The target was the DUF4926 domain-containing protein from Clostridium thermobutyricum.

Target sequence: MIVTNITPCIKVEKENNIGGVDMYIELGSKVKVYYDRDKSIVGFIGELELGLDEYEDDILHLLLENNETYDIAVSSITDIEEL

Starting minibinder sequence: RRRRLRVILGYRAKLDDDDDDEEEMIAAMASFLSSLAPVTVTVDARNRSATFDVNGGTISARFRGGNLFLSKDDRALAPYMDELLRFLASYESR

Backbone model:
């Protein structure tokens, strides 16, 4: 068994009525991100920018269909759907 | 219905062969991490997963669909994850 490729992804750990559900979403994947209670946005995952320490929030960077970037604080995210 | 969630950095290690060497690979990862710091390994064979408790945090590994997925629950584990990824990039069983 040989490892042929290692690529970054994001791990999304969700709790639902029956327990936690983990999913792995590759960078470049199209997603719908729900945040700040009732907001949502559709885009392609660009990167996850890590804060300098545990007191600084991580930032999810999306590439929108109009080629603009949209930055979302991870602590504000309530759900992510892979499209 | 919204749920609590975490979004953390993970890594996908693509495997060239989908045979039953997963236990050997887990043991190799545990042995490698032990050379860096004391490690406690917990294996869940039913879910094809393992956790490596190191330096007060946890690295999680899961085999799925010809891939090994890795994550860490504490950003202080970044050096251990980086070394583990380097180890895996040259990994060869038998």

All structures and effects on binding described here are a computational model's presumably reasonable guesses, and none was measured.

The first step changed binder arginine 2 to glutamate and was expected to make no real difference. This loop position went from grazing target Thr78 to grazing target Asn16, probably too little contact for a charge reversal to matter. The starting design remained the current lead.

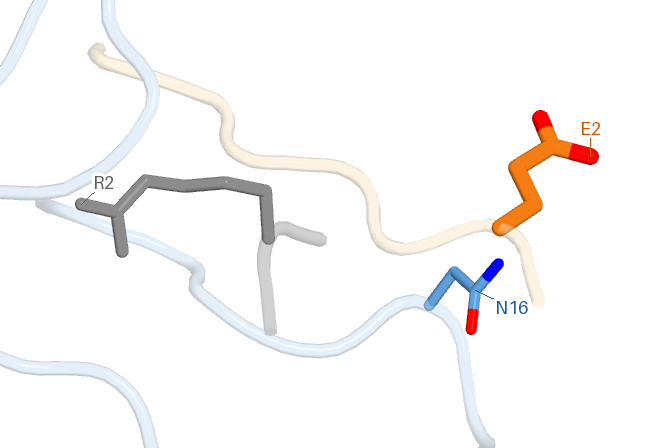
Arginine 2 to glutamate is shown near target Asn16, with the old side chain gray, the new one orange and the target blue. The close-ups each come from a single predicted structure, whose polar contacts are dashed; the description keeps to bonds found in a majority of the models.

Step two combined leucine 88 to tyrosine, in the binder's second helix, with serine 93 to alanine, in its tail. The pair was expected to hurt and was dropped. Tyr88 settled against target Val3, which leucine had only brushed, but Ala93 lost serine's hydrogen bonds to the backbone of target Met1. Binder Arg75 also let go of target Asp53. Loosening the tail may have outweighed the new packing, although neither replacement was tested alone.

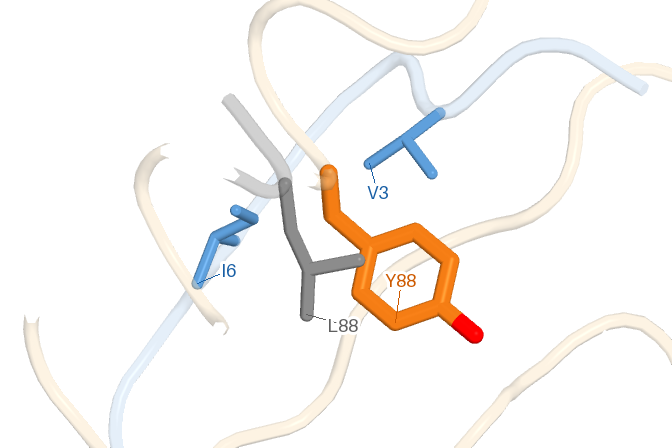
Leucine 88 to tyrosine is shown with target Val3 and Ile6.

Changing tyrosine 11 to phenylalanine, in the binder's first strand, was predicted to be neutral and was not kept. Either ring rested on target Pro8, suggesting that the hydroxyl was dispensable. Binder Arg75 again lost target Asp53, this time without an overall penalty.

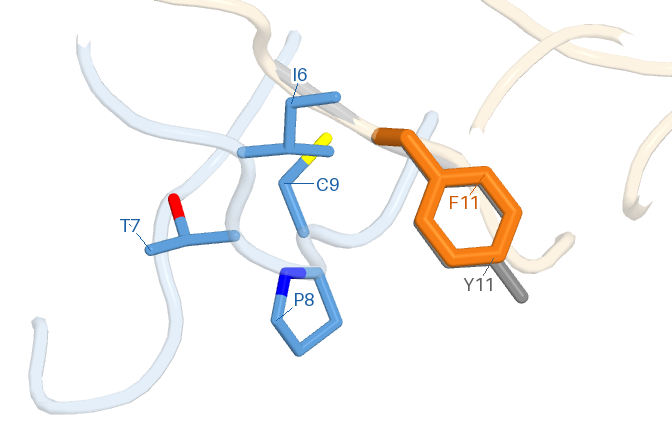
Tyrosine 11 to phenylalanine appears beside target Ile6, Thr7, Pro8 and Cys9.

Two loop replacements, aspartate 17 to tyrosine and glutamate 92 to serine, together left expected binding about the same. Tyr17 gained packing against target Met1, while Ser92 gave up most of glutamate's contact with target Ile2. Gain and loss may have cancelled, and the current lead stood.

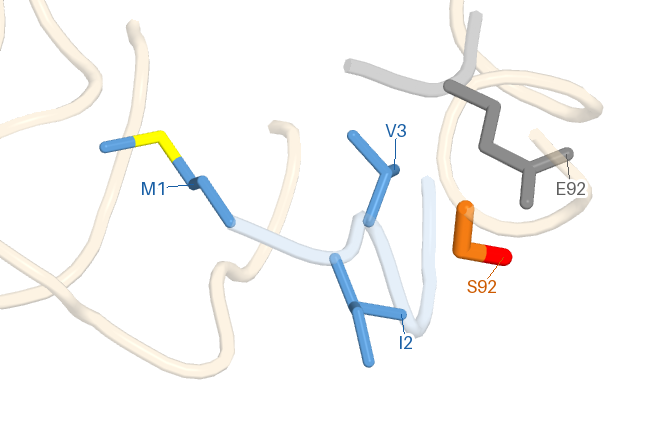
Glutamate 92 to serine is drawn with target Met1, Ile2 and Val3.

Step five, glycine 10 to tryptophan in the first strand, was expected to hurt and was discarded. The backbone hydrogen bond to target Cys9 survived, and the indole lay against target Lys11 and Tyr24. However, Lys11 lost its hydrogen bond with binder Ser71 and ended up near the positive charge of binder Arg62. The bulky ring plausibly disturbed its surroundings more than its packing could repay.

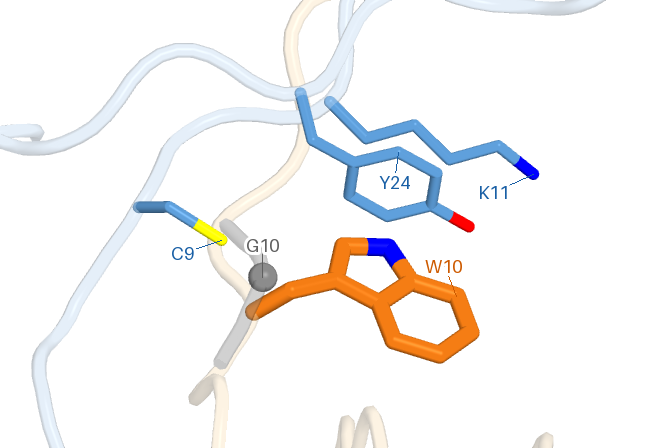
Glycine 10 to tryptophan is shown among target Cys9, Lys11 and Tyr24.

No appreciable effect was expected from arginine 1 to glutamate, at the binder's amino terminus. Arginine had only skimmed target Asn16 and Asn17, and glutamate found no lasting partner, so there was apparently little to lose. The replacement was set aside.

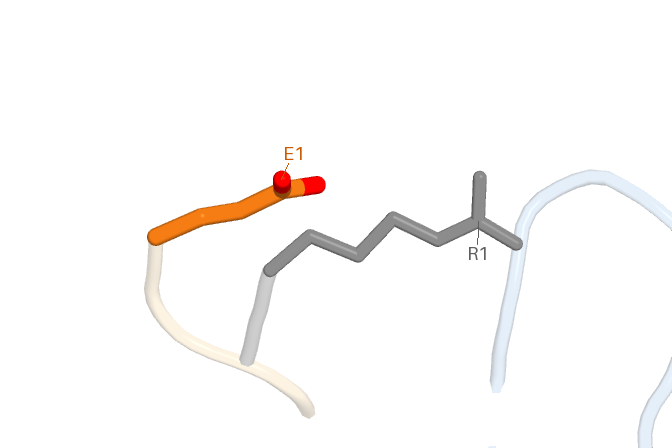
Arginine 1 to glutamate is shown with no target residue close enough to draw.

Next came lysine 14 to arginine, in the first strand, which was expected neither to help nor to hurt. Both residues hydrogen bonded to target Thr4 and Asn5 through their backbone, which a side-chain exchange can leave undisturbed. The current lead kept lysine.

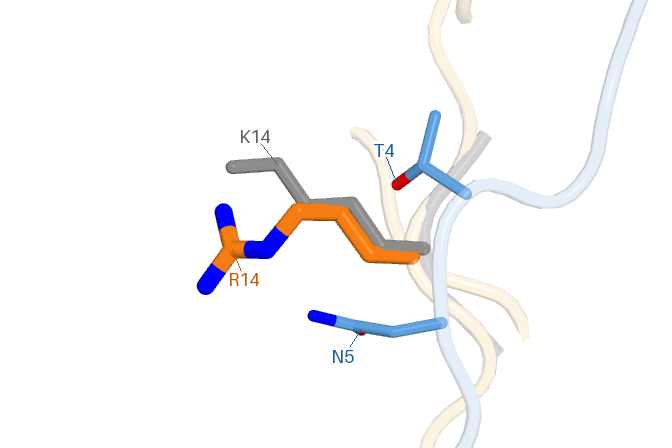
Lysine 14 to arginine appears beside target Thr4 and Asn5.

Step eight paired glutamate 22 to isoleucine, in the first helix, with alanine 89 to glycine, in the second, and predicted binding hardly moved. Position 22 lost a faint contact with target Met1, while position 89 drew away from target Val3 and still brushed Ile6. Both seemed peripheral, and neither replacement was retained.

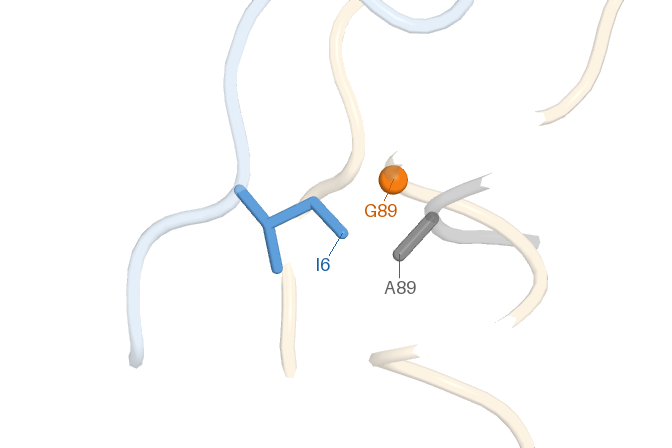
Alanine 89 to glycine is drawn with target Ile6.

Leucine 85 to tryptophan, in the second helix, was expected to hurt badly and was rejected. Leucine had made only light contact with target Ile6, but with tryptophan the binder could no longer be placed reliably on the target. The large ring may not have fitted there, though without a trustworthy structure the cause remained uncertain.

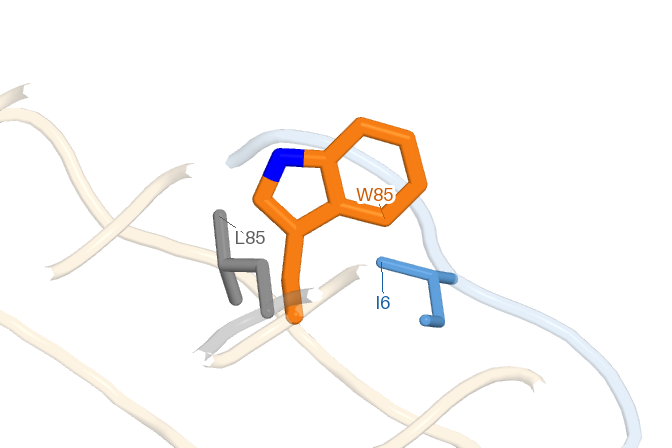
Leucine 85 to tryptophan is shown near target Ile6.

In step ten, lysine 14 to serine made little predicted difference and was not adopted. Even this short, uncharged residue preserved the backbone bonds to target Thr4 and Asn5, suggesting that the position needed neither length nor positive charge.

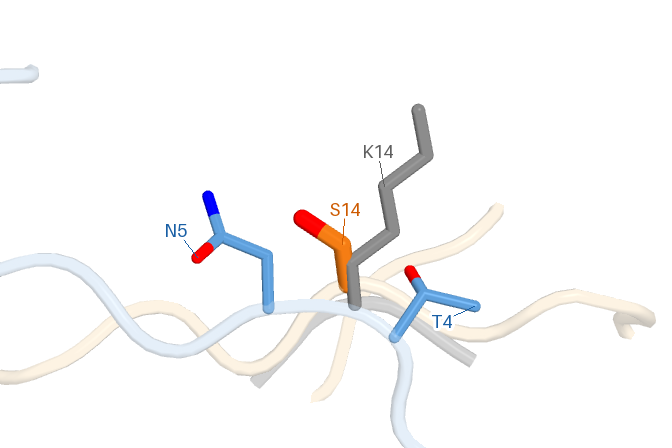
Lysine 14 to serine appears with target Thr4 and Asn5.

Two first-strand replacements, leucine 5 to alanine and leucine 9 to alanine, were jointly expected to leave binding much as it was. Position 5 exchanged its packing against target Val12, Ile77 and Asp79 for a backbone hydrogen bond with Thr78, while position 9 stayed in marginal contact. The new bond, along with new packing of binder Val7 against target Ile77, may have compensated. The current lead kept both leucines.

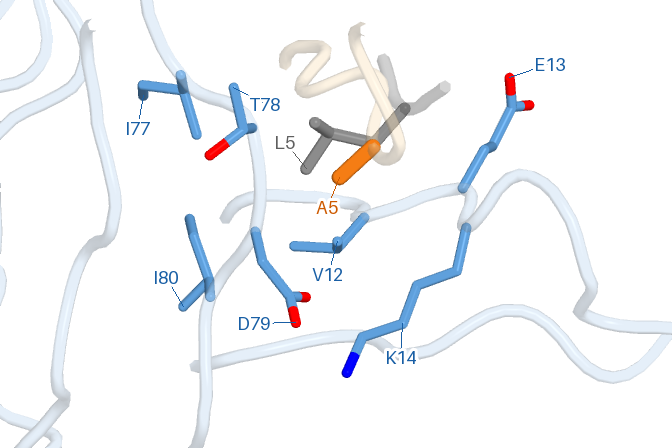
Leucine 5 to alanine is shown with target residues including Val12, Ile77, Thr78 and Asp79.

Step twelve joined lysine 14 to glutamate with methionine 25 to leucine, and the prediction was neutral. Glu14 kept the backbone bonds and added a hydrogen bond and packing with target Asn5. In the first helix, Leu25 met target Met1 more closely than methionine had. The added contacts brought no evident benefit, and the pair was left behind.

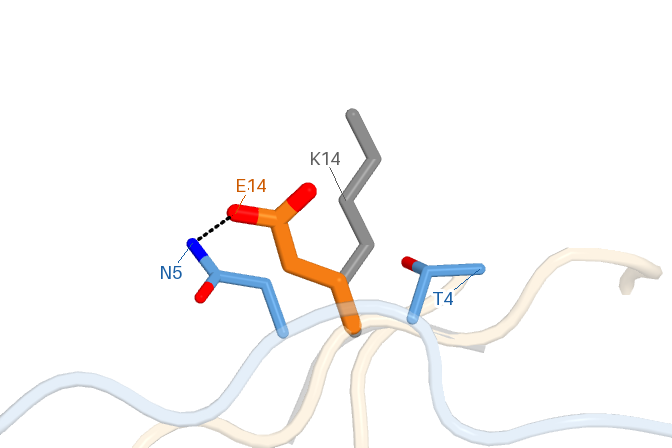
Lysine 14 to glutamate is drawn beside target Thr4 and Asn5.

Little change was expected from aspartate 21 to alanine combined with leucine 88 to methionine, one in each helix. Glancing contacts became closer packing, Ala21 against target Met1 and Met88 against target Val3. Extra hydrophobic contact at this end of the target again seemed insufficient, and the starting design remained the current lead.

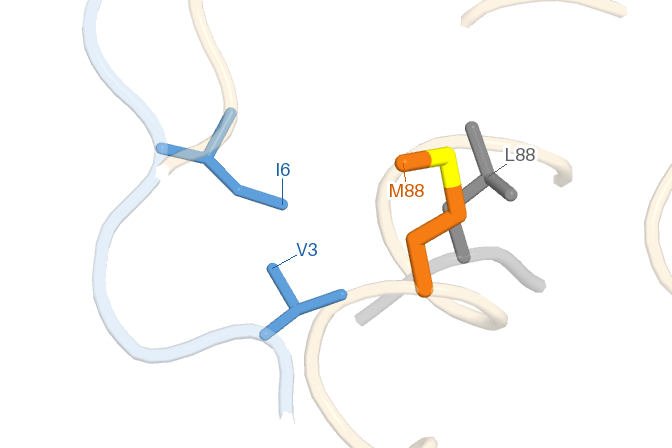
Leucine 88 to methionine appears near target Val3 and Ile6.

Step fourteen, isoleucine 8 to leucine in the first strand, was expected to help, and this design became the current lead. Leu8 kept the backbone hydrogen bond with target Lys11 and now also packed against that residue. Along the same strand, binder Arg6 gained packing with target Glu13, binder Tyr11 reached target Ile6, and binder Arg12 added a hydrogen bond to target Thr7. Leucine branches one carbon farther from the backbone than isoleucine does, which may have let the paired strands fit more closely.

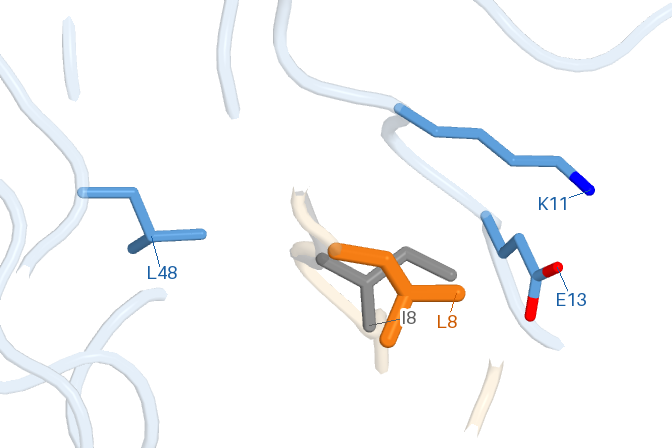
Isoleucine 8 to leucine is shown with target Lys11, Glu13 and Leu48.

Made on the Leu8 design, tyrosine 91 to methionine was expected to hurt and was not kept. In the binder's tail, tyrosine had lightly touched target Met1, Ile2 and Val3, whereas methionine grazed only Met1. Binder Ser93 lost its hydrogen bonds to target Met1, and binder Asp16 lost its side-chain bond to the backbone of target Ile2. The ring may therefore have held other residues in place despite making little contact itself.

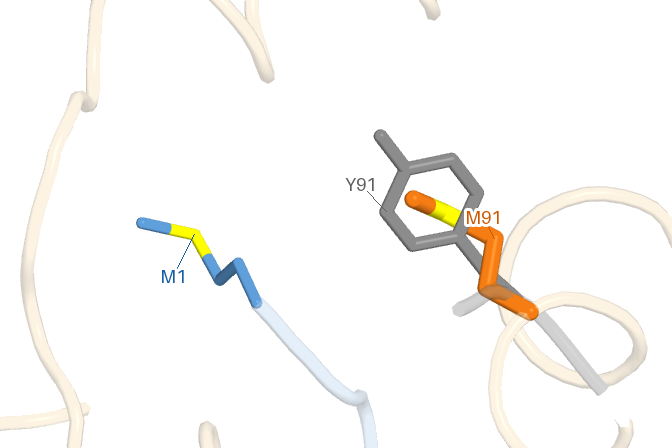
Tyrosine 91 to methionine is drawn near target Met1.

Arginine 6 to leucine and leucine 8 to proline, both in the first strand, were together expected to hurt severely, so the current lead stood. Leu6 retained the backbone bond to target Glu13 but lost arginine's salt bridge and packing there. Pro8 still had packing and a backbone bond with target Lys11, although proline lacks an amide hydrogen and generally suits strands poorly. The lost charge pair, a strained strand or both could have been responsible.

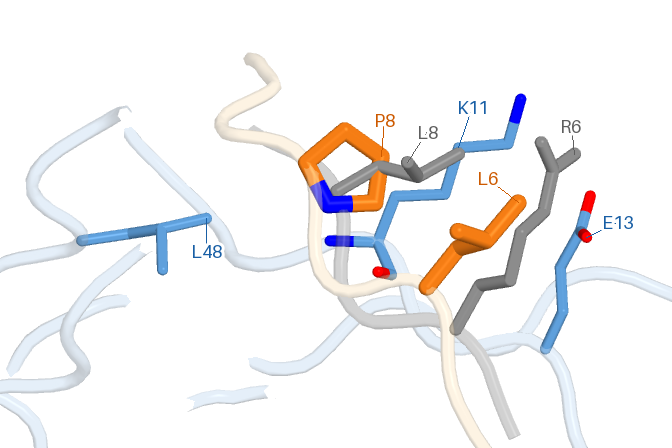
Arginine 6 to leucine and leucine 8 to proline appear with target Lys11, Glu13 and Leu48.

Step seventeen combined leucine 9 to asparagine with glycine 10 to alanine. It was expected to help, and both replacements joined Leu8 in the current lead. Where leucine had only brushed target Leu48, Asn9 packed against it and hydrogen bonded to its backbone. Ala10 kept the backbone bond to target Cys9 and added packing there, while binder Arg64 gained a hydrogen bond to the backbone of target Asp22 and contact with Tyr24. An amide can satisfy an exposed backbone group, and a methyl may have fitted where tryptophan was too large, but the two contributions could not be separated.

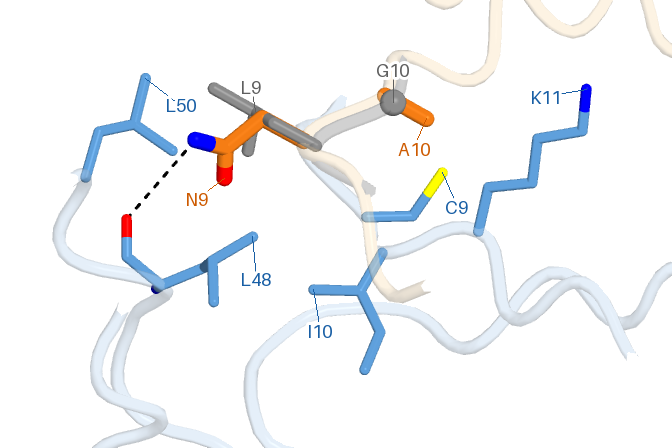
Leucine 9 to asparagine and glycine 10 to alanine are shown with target Cys9, Ile10, Lys11, Leu48 and Leu50.

Lysine 14 to arginine was then repeated on this current lead, with no real change expected. The backbone bonds to target Thr4 and Asn5 persisted, as they had for every residue tried there, and lysine stayed.

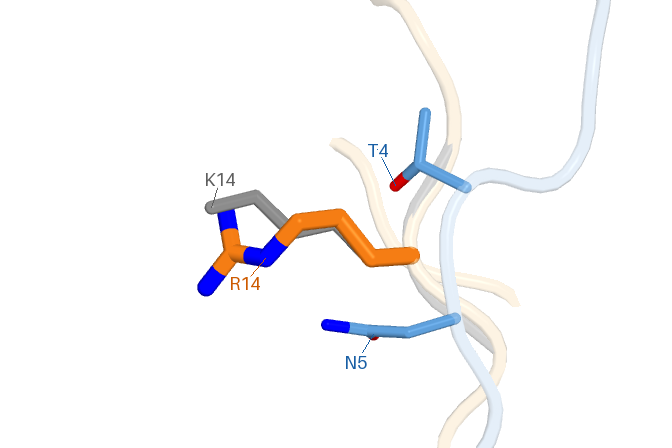
Lysine 14 to arginine is drawn with target Thr4 and Asn5.

The best design overall came from step seventeen and was predicted to bind far better than the start. It carried isoleucine 8 to leucine, leucine 9 to asparagine and glycine 10 to alanine.

Final minibinder sequence: RRRRLRVLNAYRAKLDDDDDDEEEMIAAMASFLSSLAPVTVTVDARNRSATFDVNGGTISARFRGGNLFLSKDDRALAPYMDELLRFLASYESR

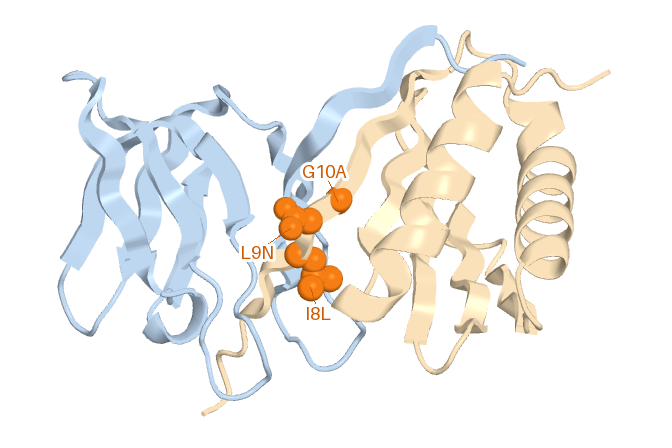
The final complex is shown with the target pale blue, the binder pale orange and the side chains that differ from the start as orange spheres.

For this target, the predictions favored a binder whose residues 4 to 16 paired, backbone to backbone, with the target stretch from Glu15 back to Ile2. Binder Arg4, Arg6 and Arg12 supplied positive charges for target Glu15, Glu13 and Glu26. Hydrophobic packing came from binder Leu5, Val7 and an aromatic ring at 11, although alanine at 5 was tolerated in one pair. The predicted gains lay in the middle of the strand, with leucine at 8 and the combination of a hydrogen-bonding asparagine at 9 and a small alanine at 10. Position 14 accepted positive, negative and small polar side chains. Beside the strand, binder Arg62, Arg64 and Phe69 gathered around target Tyr24, while binder Asp16 and Ser93 held the target's amino terminus by hydrogen bonds, apparently supported by binder Tyr91.

The predictions disfavored tryptophan at binder position 10 or 85, proline at 8 combined with loss of the arginine at 6, and replacements that released the binder's tail from target Met1. Added contacts alone were a poor guide, and the favored replacements were modest ones that preserved the strand pairing and appeared to improve its fit.